The target is a bacterial protein of the RidA family, and the binder is a nanobody.

Target sequence: MSHHLEYVHGAGDDPRYNMPYTPAIKVHSGKLVYLAGVTAAPIYHSHPHVPAEFDGIPTDPGAQAELTMRNLRNVLRAAGGDLDDVVELTRFIVDLDKNQDAINAVMARHLGTHRPASTSVEVVRLATDPRLVLELAAVAAVPA

Starting nanobody: EVQLVESGGGLVQAGGSLRLSCVASGITISDDALAWYRQPPGNERDWVATIYLDATHYADSVKGRFTVSRDNAKNTLYLQMNSLEPEDTATYYCWDFDNVIWGQGTLVTVSS

The target site joins a helical face, including G62, A63, E66, L67 and R70, to loops around A40–P42 and D55–D60. Numbering runs sequentially along each chain, without an antibody scheme. All structures and outcomes here come from computer modelling, not from experiments. Each candidate makes swaps in the template, the best nanobody so far, and is compared with it.

What does A33E do in CDR1, where the alanine rests against target R70?

Prediction: It is predicted to impair binding severely, and no reliable bound structure emerges. Glutamate could in principle pair with arginine, but it may be too large here, and target E66 could repel it.

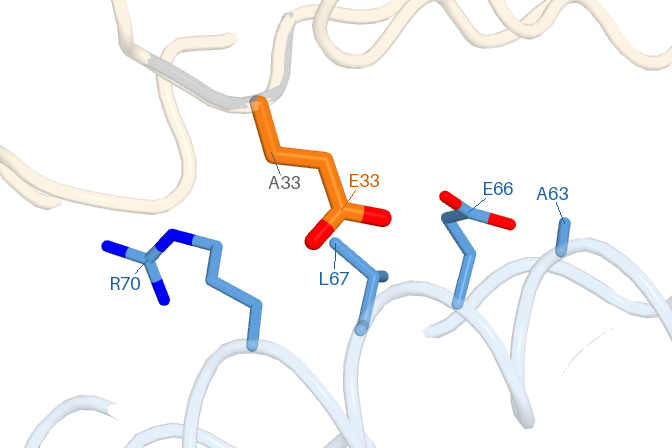
A33E overlaid on the earlier pose near target A63, E66, L67 and R70, with the old side chain gray, the new one orange and target residues blue. Dashes in these pictures mark polar contacts in a single prediction; some don't hold up in repeat predictions, and the text doesn't count them.

How does Y58K fare in CDR2, where the tyrosine only grazes target D60?

Prediction: This swap is predicted to improve binding, and the candidate becomes the template. Lysine also just grazes D60, so the contacts do not explain the gain.

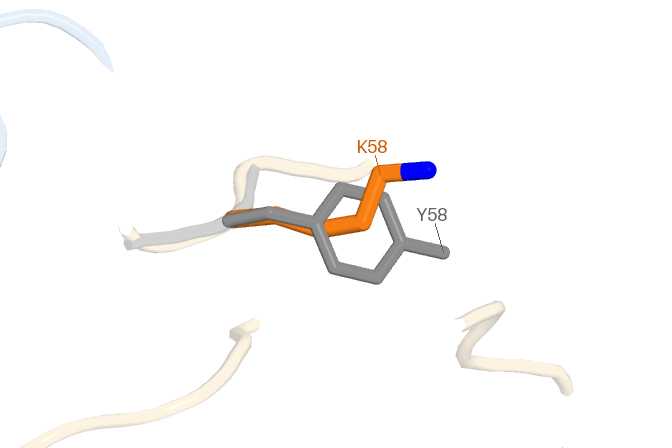
Y58K, with no target residue close enough to draw.

What about F97Q in CDR3, where the ring lies against target A40, A41, P42, L67 and R70?

Prediction: Glutamine is predicted to weaken binding sharply, leaving the placement uncertain. A polar amide is probably a poor substitute for a ring on this largely nonpolar patch.

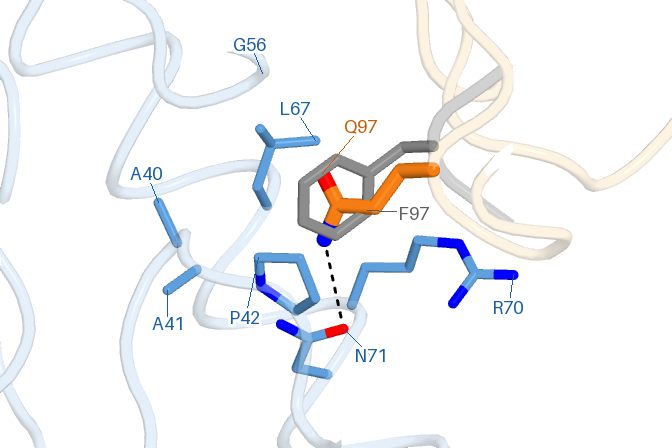
F97Q with target A40, A41, P42, G56, L67, R70 and N71.

And F97R, replacing the same ring between the target's loop and helix?

Prediction: Arginine, too, is predicted to impair binding greatly, with no dependable pose. It would bring positive charge onto a greasy surface beside target R70, a likely mismatch.

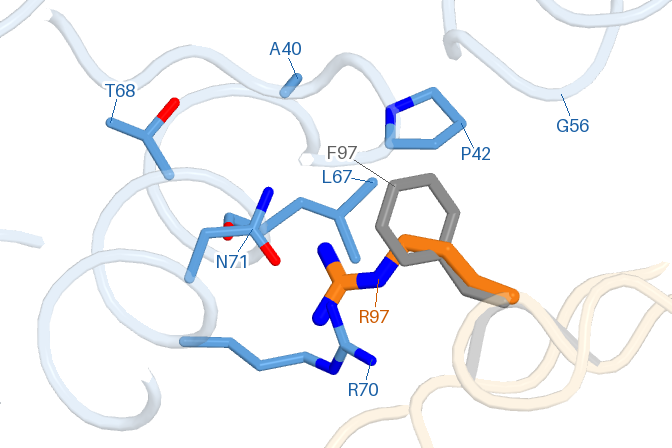
F97R overlaid on the earlier pose near target A40, P42, L67 and R70.

What follows from A33W+K58Y, when A33 brushes target L67 and R70, and K58 brushes target D60?

Prediction: The pair is predicted to weaken binding drastically, and the model cannot settle on a complex. The starting design docks with Y58 and differs only at position 33, which suggests that tryptophan is too bulky there.

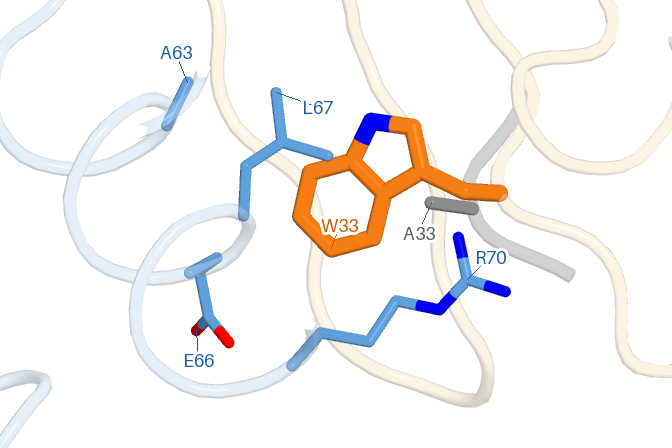
A33W with target A63, E66, L67 and R70.

How does D98W affect CDR3, where the aspartate forms a salt bridge with target R70?

Prediction: It is predicted to impair binding heavily, yielding no trustworthy structure. Tryptophan cannot supply the negative charge, and its bulk may add to the problem.

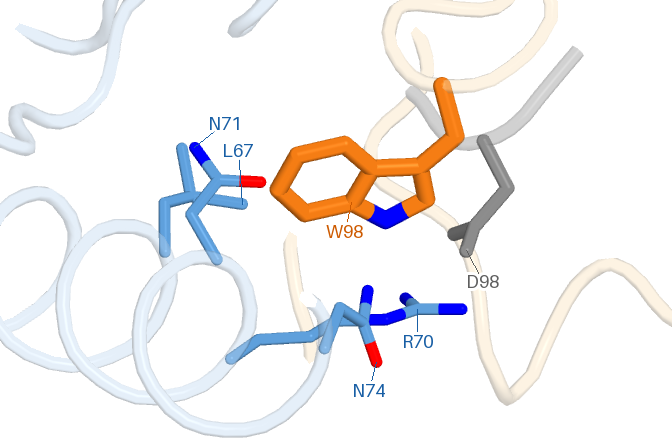
D98W with target L67, R70, N71 and N74.

What does Y52L+H57R do in CDR2, where Y52 meets target E66, R70 and H110, and H57 meets target G62 and A63?

Prediction: Binding is predicted to stay about the same, so the template stands. L52 keeps E66 and R70 but loses H110. R57 keeps G62 and A63, reaches E66 and forms a salt bridge with target D60. The backbone of binder D31 also gains a hydrogen bond to R70. Gains and losses may cancel.

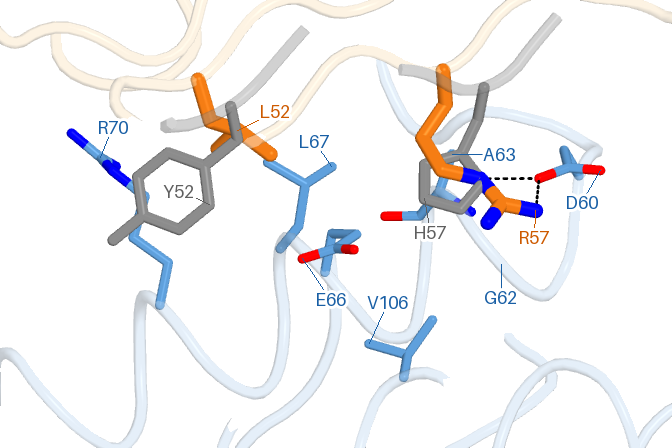
Y52L+H57R with target D60, G62, A63, E66 and R70.

What happens with A55P, at a CDR2 alanine that lightly touches target E66 and R109?

Prediction: Proline is predicted to weaken binding greatly, and the docking becomes unreliable. With so little contact at stake, its rigid backbone more likely distorts the loop.

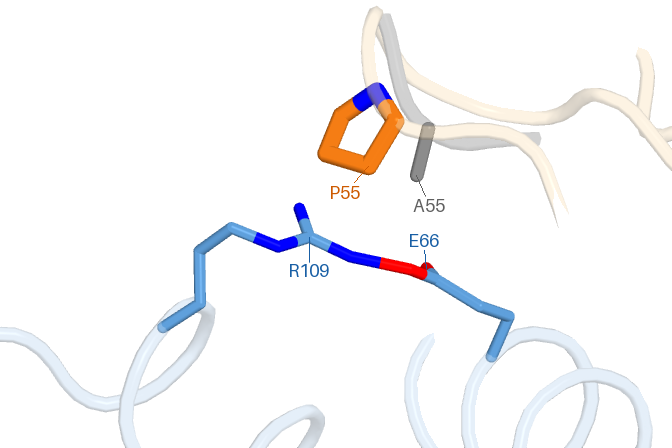
A55P with target E66 and R109.

How does A33L fare, where the alanine skims target L67 and R70?

Prediction: Leucine is predicted to impair binding severely, with no convincing complex. Acidic, aromatic and aliphatic replacements all share this outcome, so limited room is the likeliest cause.

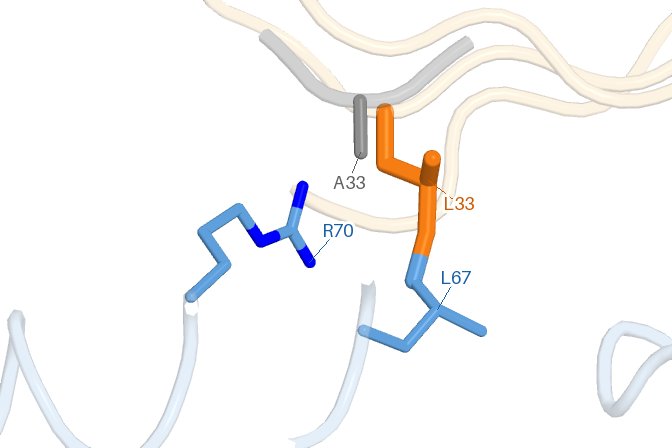
A33L with target L67 and R70.

What comes of H57T, where the histidine lies on target G62 and A63?

Prediction: The swap is predicted to weaken binding sharply, leaving no firm pose. Histidine and arginine both reach this end of the helix, whereas short, branched threonine may not cover it.

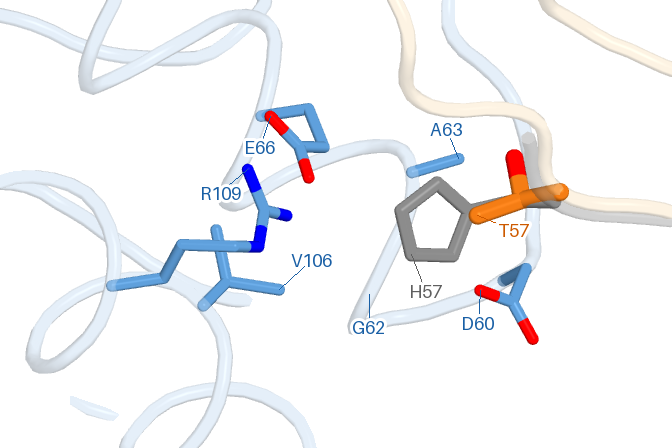
H57T with target D60, G62, A63 and E66.

What about T50L in CDR2, where the threonine makes only slight contact with target P58 and A63?

Prediction: Leucine is predicted to strengthen binding greatly and enters the template. It sits against target A63, E66 and L67, although binder W95 loses contact with target G56. The longer nonpolar side chain probably fills space that threonine leaves open along the helix.

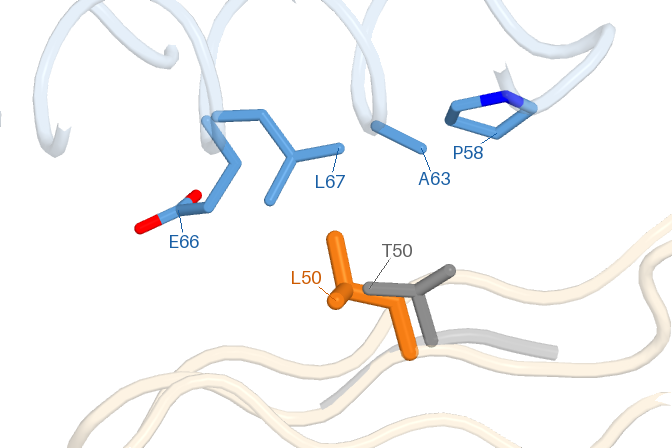
T50L with target P58, A63, E66 and L67.

What does L50N+Y52D do, with L50 on target A63, E66 and L67, and Y52 on target E66, R70 and H110?

Prediction: Together they are predicted to impair binding. N50 only skims target P58, A63 and L67. D52 forms a salt bridge with R70 but sits near the like charge of E66, and binder H57 loses a hydrogen bond to E66. Looser packing and repulsion could both contribute.

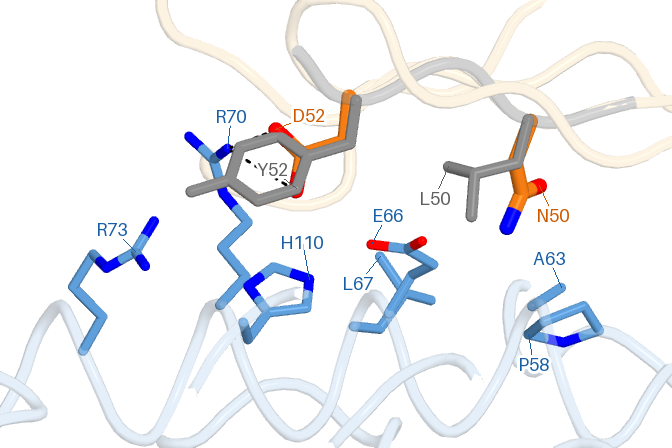
L50N+Y52D with target P58, A63, E66, L67 and R70.

How does Y52V+V100K fare, when Y52 touches target E66, R70 and H110, and V100 in CDR3 has no lasting contact?

Prediction: The pair is predicted to improve binding, and both swaps join the template. V52 retains E66 and R70, while K100 reaches target P42. Binder D31 gains a backbone hydrogen bond to R70, binder A55 meets E66, and binder W95 returns to target G56. A smaller residue at 52 may let the loops settle, but neither swap is tested alone.

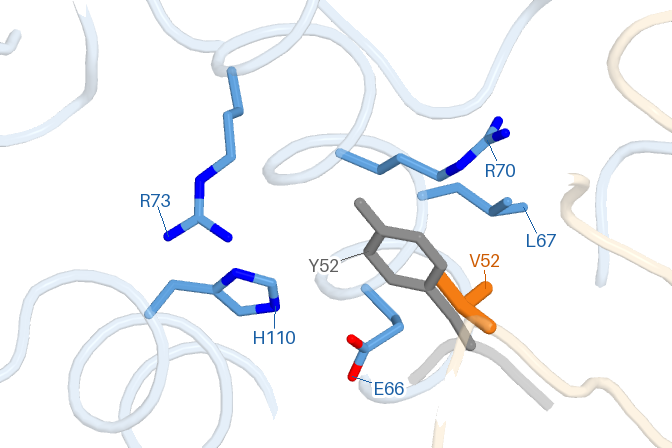
Y52V with target E66, L67, R70, R73 and H110.

What follows from A33V+K100Y, with A33 against target R70 and K100 against target P42?

Prediction: These swaps are predicted to weaken binding. V33 adds contact with target L67, and Y100 keeps P42 while touching target E53 and hydrogen bonding to its backbone. Binder A55, however, loses target E66. Crowding at 33 would fit the earlier candidates, though the tyrosine could also be responsible.

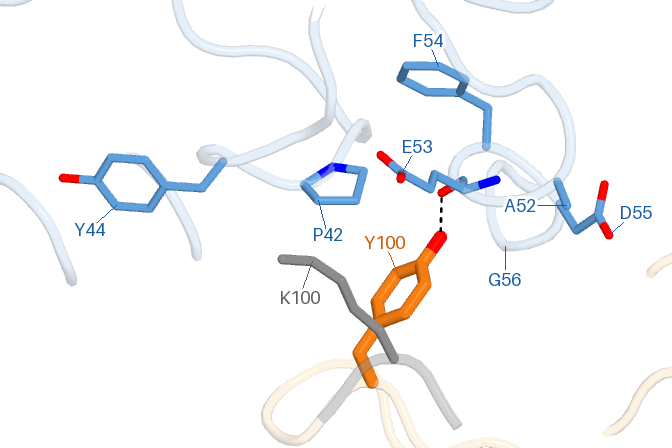
K100Y with target P42, Y44, E53 and their neighbours.

What happens with F97I, where the ring spans target A40, A41, P42 and L67?

Prediction: Isoleucine is predicted to impair binding. It holds only L67, and binder A55, K100 and W102 lose their contacts with target E66, P42 and D55, respectively. Being nonpolar seems insufficient without the ring's breadth to bridge helix and loop.

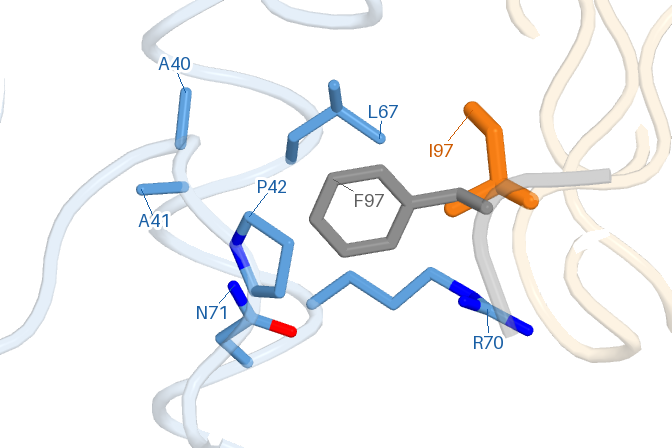
F97I with target A40, A41, P42, L67, R70 and N71.

What does D32R+K58F do, when D32 in CDR1 grazes target R70 and K58 now has no stable contact?

Prediction: The pair is predicted to leave binding essentially unchanged and is not kept. R32 still just grazes R70, F58 makes no steady contact, and binder K100 picks up target E53. Both swapped positions appear peripheral in this template.

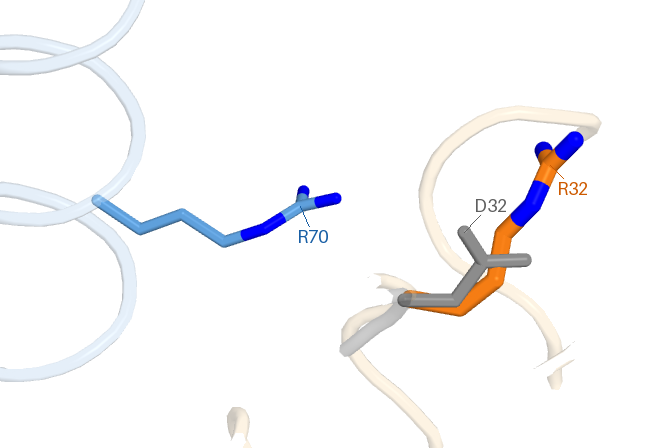
D32R with target R70.

How does D31N+L50N fare, where the D31 backbone hydrogen bonds to target R70, and L50 rests on target A63, E66 and L67?

Prediction: The combination is predicted to weaken binding greatly. N31 preserves the backbone bond, while N50 only brushes target P58, A63 and L67. Lost leucine packing is a plausible cause, but removing a negative charge near R70 may matter too.

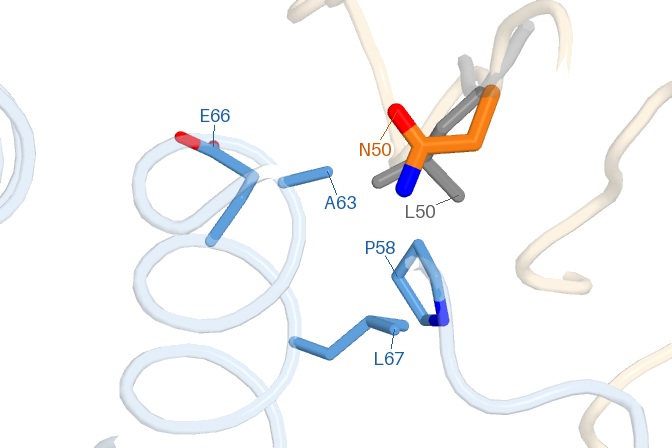
L50N with target P58, A63, E66 and L67.

The best design overall carries T50L+Y52V+Y58K+V100K. It is predicted to bind much more strongly than the starting nanobody, with moderate confidence in the modelled interface.

Final nanobody: EVQLVESGGGLVQAGGSLRLSCVASGITISDDALAWYRQPPGNERDWVALIVLDATHKADSVKGRFTVSRDNAKNTLYLQMNSLEPEDTATYYCWDFDNKIWGQGTLVTVSS

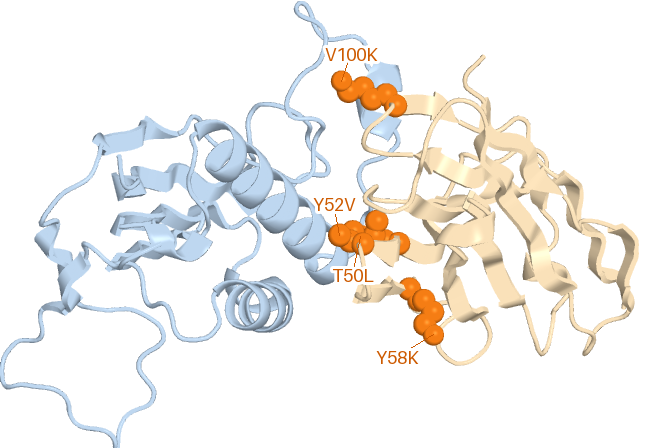
The final complex, with the target pale blue, the binder pale orange and side chains that differ from the start as orange spheres.

What does this target want from a binder? The predictions favor nonpolar packing along its helix, with polar partners for E66 and R70. That means leucine at binder position 50 against target A63, E66 and L67, and phenylalanine at 97 linking target L67 to the A40–P42 loop. Binder D98 supplies the salt bridge to target R70, and the D31 backbone adds a hydrogen bond. Position 57 suits histidine, or possibly arginine, lying over target G62 and A63 and reaching E66.

Binder Y37, W47, W95 and W102 cover the target's D55–D60 loop, though none is varied here. V52 and K100 are favored as a pair, and the gain from K58 remains unexplained. The predictions argue against enlarging binder A33, placing proline at 55 or threonine at 57, replacing F97, trading D98 for tryptophan, and combinations that put asparagine at 50.